Client: How does an antibody grip a surface where acidic and basic side chains sit side by side among exposed hydrophobic ones? That is the problem at this site on a MobA-like NTP transferase domain-containing protein from Clostridia.

The target sequence is: MKIAAVLMAAGASSRFGECKLIKEFASRPMFEYALDALPADKLCAVAVVSGRAEILAAAEARGFIPVLNDRPEDGPPRTIRLGMEAVGDADGIMFMVADQPLLRRESVAGEIDFFAKNAGSIVAMGHGARRGNPVIFPREFFDELKALRGERGGGAVMAAHRERKMLYQLENE

The starting Fv is: VH: QVQLQQSGPELVKPGVSVKISCKASGYNFKGGYMYWVKQRPGQGLEWIGWIRPLDGETKYNEKFKGKATLTADTSSSTASMQLSSLTSEDSAVYFCARRWSPDSEYWGQGTSVTVSS VL: DIVLTQSPASLAVSLGQRATISCRASESLYKMGINFLNWYQQKPGQPPKLLIYRASNLASGIPARFSGSGSRTDFTLTINPVEADDVATYYCQQELKHPLTFGSGTKLEIK

Consultant: It has to reconcile charge and shape across both loops and helices. All structures and binding outcomes here are computed, and none comes from an assay. Numbering runs sequentially along each chain, not by an antibody scheme. H: and L: mark the heavy and light chains, and unprefixed residues belong to the target.

Client: Start with L:L100I in CDR-L3, where the leucine only grazes Ser27. How does it bind compared with the starting design, our current lead?

Consultant: It is predicted to bind more weakly, with no reliable placement on the target. So marginal a contact doesn't explain that, though branching nearer the backbone may disturb the loop.

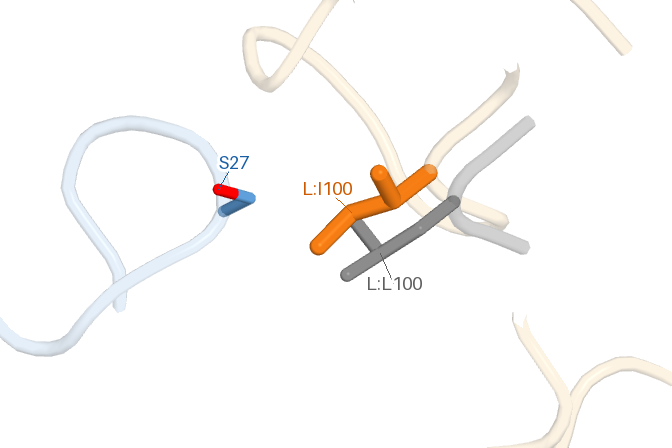
L:L100I near Ser27, with the old side chain in gray, the new one in orange and target residues in blue. The close-ups each come from a single predicted structure, whose polar contacts are dashed; only those that persist from model to model count as bonds in the text.

Client: Take L:R54I/L:L100Y. Besides that same leucine, it replaces L:Arg54 in CDR-L2, which salt-bridges Asp36, rests against Tyr33 and lies near the like-charged Arg28. If built, would it beat the current lead?

Consultant: Probably not; it is expected to fall short, and again its position on the target is uncertain. Isoleucine cannot pair with Asp36, a plausible cost, but the tyrosine could also be responsible.

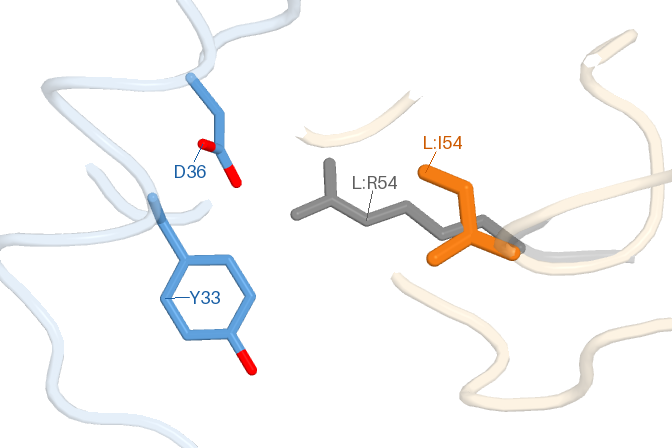
L:R54I beside Tyr33 and Asp36, with the variant overlaid on the earlier design's pose.

Client: H:Asp103 in CDR-H3 forms a salt bridge with Arg105. Suppose I claim H:D103A is a better binder. Do you agree?

Consultant: I disagree; it is predicted to bind worse, and no dependable pose emerges. Alanine offers the arginine no countercharge, which suggests this pair helps anchor the loop. The starting design remains the current lead.

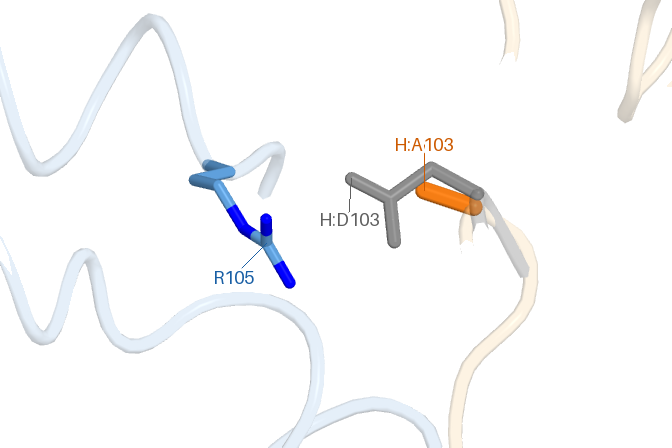
H:D103A opposite Arg105, with the variant superimposed on the earlier design's pose.

Client: In CDR-H1, H:Tyr33 lies against Pro29 and Glu32. Would H:Y33R count as affinity-maturing?

Consultant: Yes, predicted affinity rises, making this the current lead. The arginine keeps the Pro29 contact, salt-bridges Glu24 and hydrogen-bonds to the Ser27 backbone. H:Arg52 also gains packing and a salt bridge with Glu54, while L:Lys31 loses its hydrogen bond to the Phe25 backbone. A long, positive hydrogen-bond donor seems to suit this loop and its nearby glutamates.

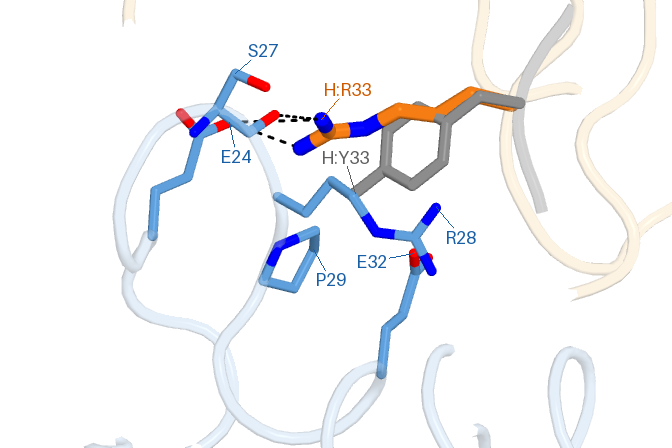
H:Y33R among Glu24, Ser27, Arg28, Pro29 and Glu32.

Client: L:Leu96 in CDR-L3 brushes Ala26 and Ser27. Which way does binding move with L:L96K?

Consultant: Neither way, by prediction, so the leucine stays. Lysine skims the same residues, and elsewhere H:Asn28 loses its packing against Ala61. Position 96 meets Ser27 backbone to backbone in the starting design, which may explain why the side chain matters little.

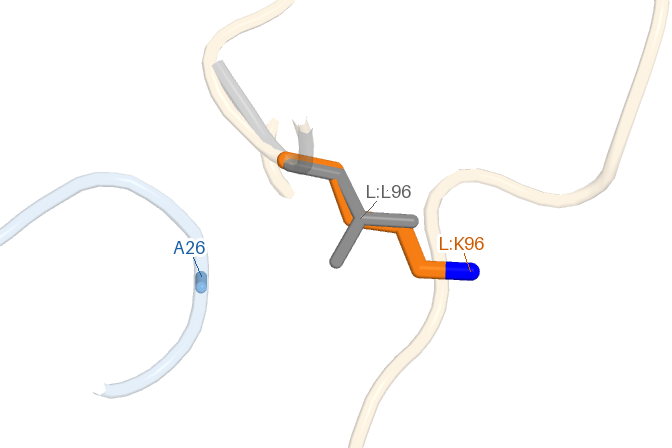
L:L96K next to Ala26.

Client: L:Phe36 in CDR-L1 sits against Phe25, Ala26 and Tyr33. How does L:F36E compare with the current lead?

Consultant: Its modelled binding is about the same, and it isn't kept. Glutamate gives up Phe25 but still touches Ala26 and Tyr33, adding a hydrogen bond to the tyrosine. L:Ile34 picks up Phe25 and Tyr33, and L:Lys31 regains its bond to the Phe25 backbone. These gains may offset the missing ring.

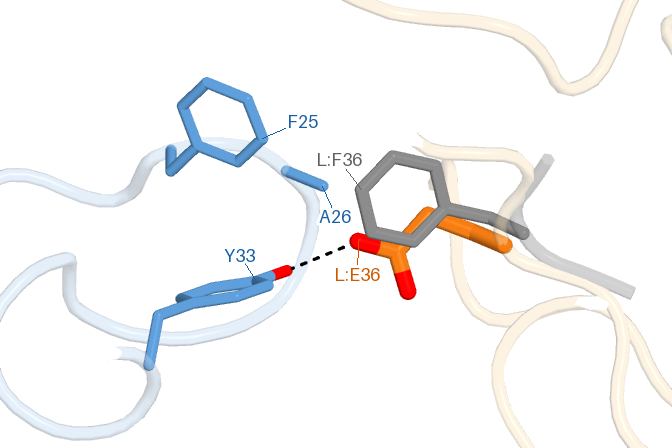
L:F36E beside Phe25, Ala26 and Tyr33.

Client: H:Trp100 in CDR-H3 leans on Ala61 and Arg62, and its backbone hydrogen-bonds to Arg62. Would H:W100L outdo the current lead?

Consultant: Most likely yes, on the predictions, and it is carried forward. Leucine preserves the backbone bond and the Ala61 contact but no longer packs against Arg62. Fewer contacts don't explain a gain; perhaps the bulky indole fits awkwardly against this helix.

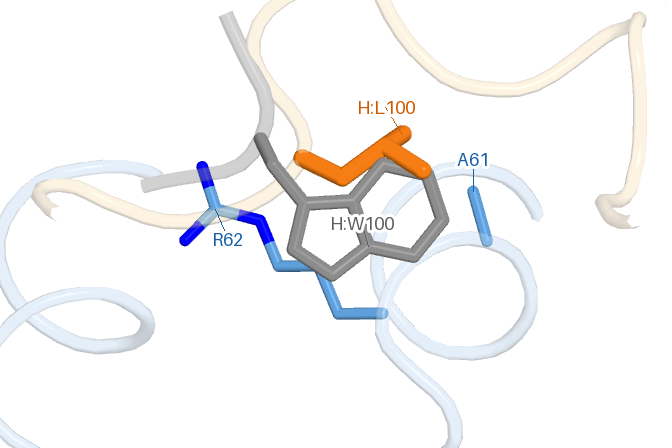
H:W100L facing Ala61 and Arg62.

Client: L:Ile34 in CDR-L1 makes a hydrophobic contact with Leu102. My claim is that L:I34E binds better. Agree or disagree?

Consultant: Disagree; it is computed to be about equal, so isoleucine remains. Glutamate trades the Leu102 contact for a salt bridge with Arg104. An exposed ion pair must compete with water, so it may be worth no more than the packing it replaces.

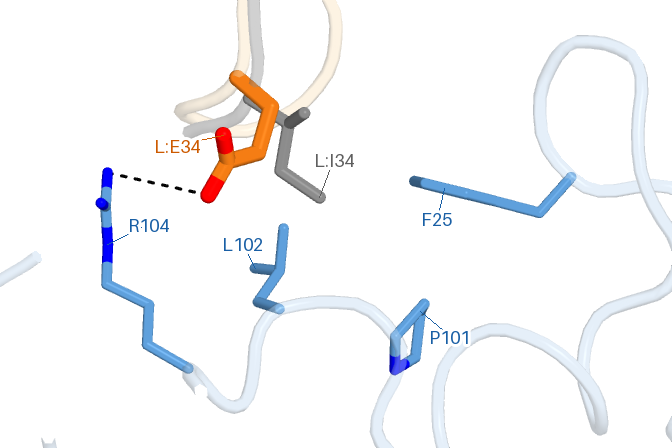
L:I34E near Phe25, Pro101, Leu102 and Arg104.

Client: L:Glu95 in CDR-L3 hydrogen-bonds to Ser27 through its backbone. Does L:E95G mature affinity?

Consultant: No, it erodes predicted affinity and is dropped. The backbone bond survives and L:Leu96 even gains packing on Ala26, so the contacts don't account for the loss. Glycine may loosen the loop, or remove a helpful negative charge near Arg28.

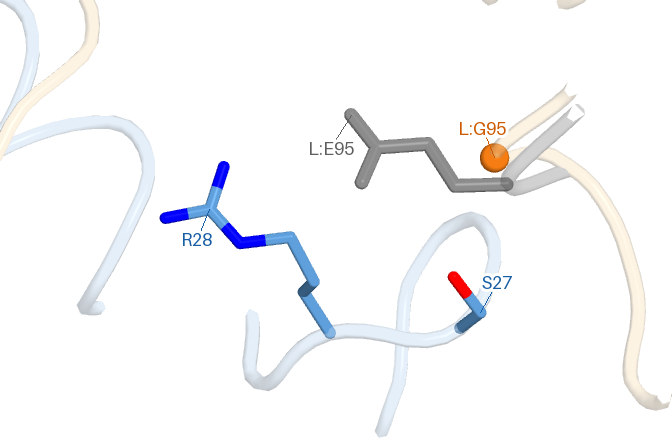
L:E95G alongside Ser27 and Arg28.

Client: Now H:P102A/L:M32K. H:Pro102 in CDR-H3 presses against Asp36 and Arg105, while L:Met32 in CDR-L1 touches Phe25 and Leu102. In which direction does binding go?

Consultant: Upward: predicted binding improves, and both substitutions join the current lead. Alanine still touches Asp36 and adds a backbone hydrogen bond to it, though the Arg105 contact goes. Lysine keeps Phe25 but leaves Leu102. Replacing proline frees a backbone NH, an attractive explanation, but neither substitution appears alone, so the credit can't be assigned.

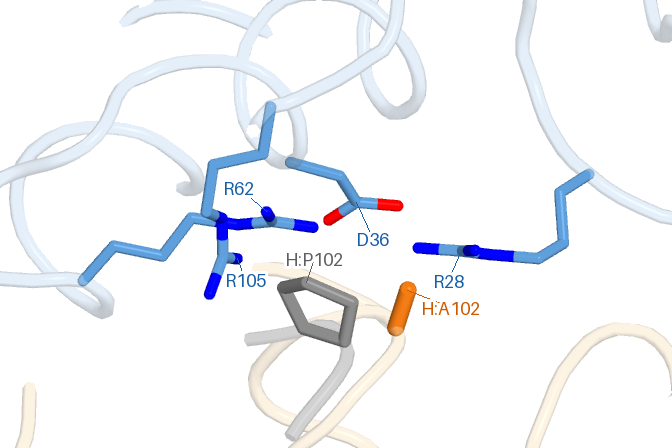
H:P102A with Arg28, Asp36, Arg62 and Arg105.

Client: H:Arg52 in CDR-H2 lies along Glu54 and forms a salt bridge with it. How does H:R52P compare?

Consultant: It is modelled as binding more weakly, so arginine stays. Proline makes no lasting target contact, and H:Arg33 loses its bond to the Ser27 backbone, although H:Trp50 now reaches Ser27. The lost ion pair probably matters, and proline may also distort the loop.

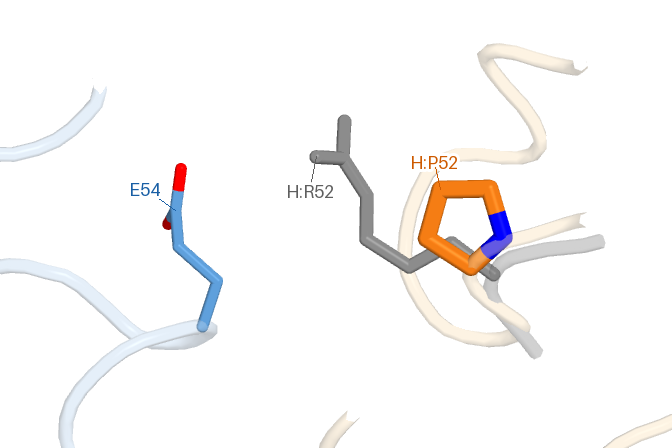
H:R52P opposite Glu54.

Client: H:Ser101 in CDR-H3 is at the fringe of Asp36, Arg62 and Arg105. Would H:S101T beat the current lead?

Consultant: Probably not; they are expected to be even, and serine is retained. Threonine settles against Arg62, but its extra methyl apparently gains little in these charged surroundings.

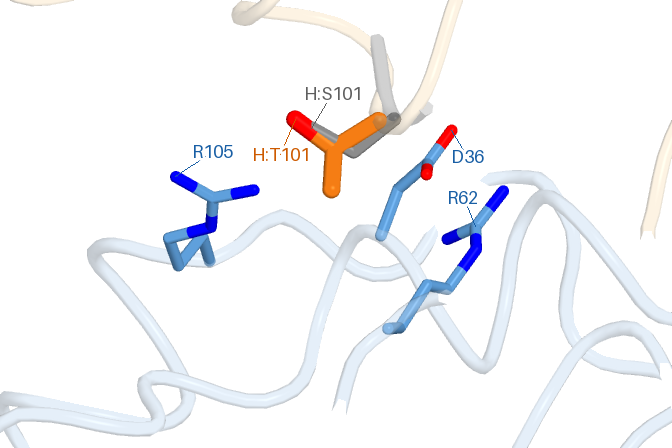
H:S101T amid Asp36, Arg62 and Arg105.

Client: Consider L:K32V/L:H98T. L:Lys32 rests on Phe25, and L:His98 in CDR-L3 on Ser27. If I call this a better binder, do you agree?

Consultant: I disagree; predicted binding is about level, and neither substitution is kept. Valine touches both Phe25 and Leu102, while threonine hardly reaches Ser27. Both positions may be tolerant, or a gain at one may cancel a loss at the other.

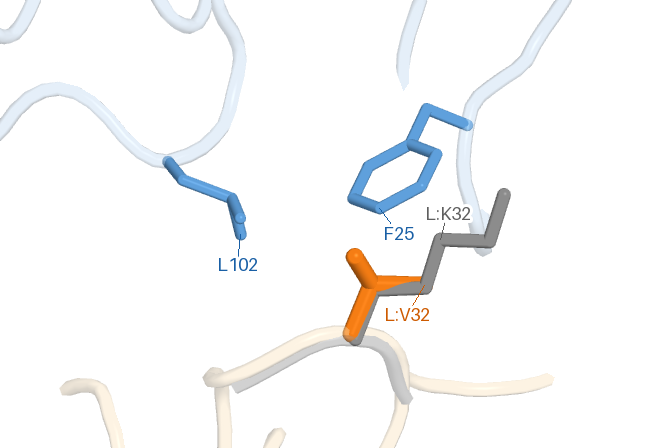
L:K32V beside Phe25 and Leu102.

Client: What about H:R33E/H:L100I? H:Arg33 engages Glu24, Pro29 and the Ser27 backbone, and H:Leu100 bonds to Arg62 through its own backbone. Is this affinity-maturing?

Consultant: No, computed affinity falls, and the current lead stands. Glutamate loses the arginine's contacts and sits near the like-charged Glu32, while H:Arg52 lets go of Glu54. Isoleucine keeps the backbone bond and packs against Arg62, as H:Ser101 now does too. Charge reversal is the likelier cause, consistent with the H:Y33R result, though isoleucine's share isn't isolated.

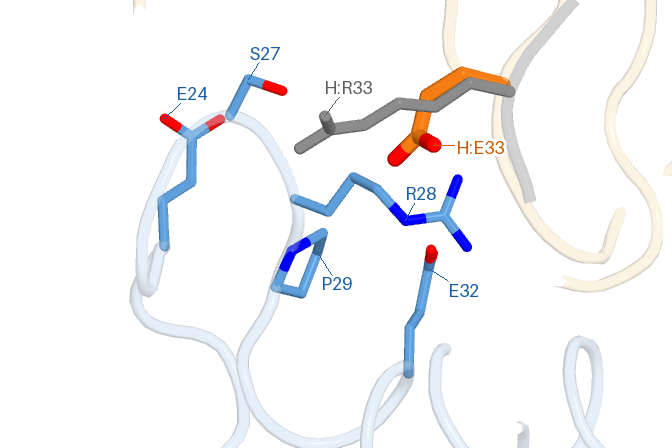
H:R33E among Glu24, Ser27, Arg28, Pro29 and Glu32.

Client: Take H:L100Q, again replacing the leucine whose backbone bonds to Arg62. Which way does binding change?

Consultant: Upward in the predictions, so it becomes the current lead. The Arg62 bond gives way to a hydrogen bond from glutamine to the Ala61 backbone, and H:Arg99 gains packing against Arg28. A slim side chain with an amide tip may suit this exposed helix backbone better than either leucine or tryptophan.

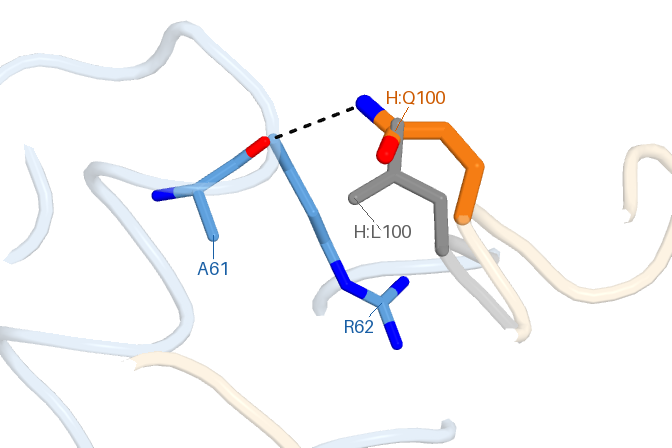
H:L100Q facing Ala61 and Arg62.

Client: Which design is best overall?

Consultant: That one, which carries H:Y33R/H:W100Q/H:P102A/L:M32K relative to the start. It is predicted to bind far better than the starting Fv, with a confidently modelled interface.

Its sequence is: VH: QVQLQQSGPELVKPGVSVKISCKASGYNFKGGRMYWVKQRPGQGLEWIGWIRPLDGETKYNEKFKGKATLTADTSSSTASMQLSSLTSEDSAVYFCARRQSADSEYWGQGTSVTVSS VL: DIVLTQSPASLAVSLGQRATISCRASESLYKKGINFLNWYQQKPGQPPKLLIYRASNLASGIPARFSGSGSRTDFTLTINPVEADDVATYYCQQELKHPLTFGSGTKLEIK

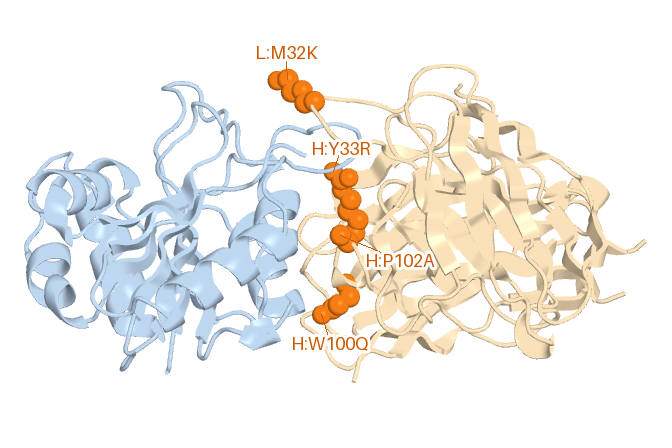
The final complex, with the target in pale blue, the binder in pale orange and the side chains that differ from the start as orange spheres.

Client: So what does this target want from a binder?

Consultant: The predictions favor charges matched locally: arginine at H:33 for Glu24 and the Ser27 backbone, arginine at H:52 for Glu54, and aspartate at H:103 for Arg105. L:Arg54 against Asp36 looks worth keeping too, though that evidence comes from a double substitution.

They also favor hydrogen bonds involving backbone. Glutamine at H:100 reaches Ala61, CDR-L3 holds Ser27 through its main chain, and alanine at H:102 bonds to Asp36, although its benefit is seen only together with L:Lys32. CDR-L1 covers Phe25, Tyr33 and Leu102, and accepts either hydrophobic residues or glutamate at L:34 and L:36.

The predictions argue against removing the heavy chain's salt bridges, and against a bulky ring at H:100, proline at H:52, glycine at L:95, isoleucine at L:100 and probably an acid at H:33. An added contact alone, as at H:101, need not raise predicted affinity.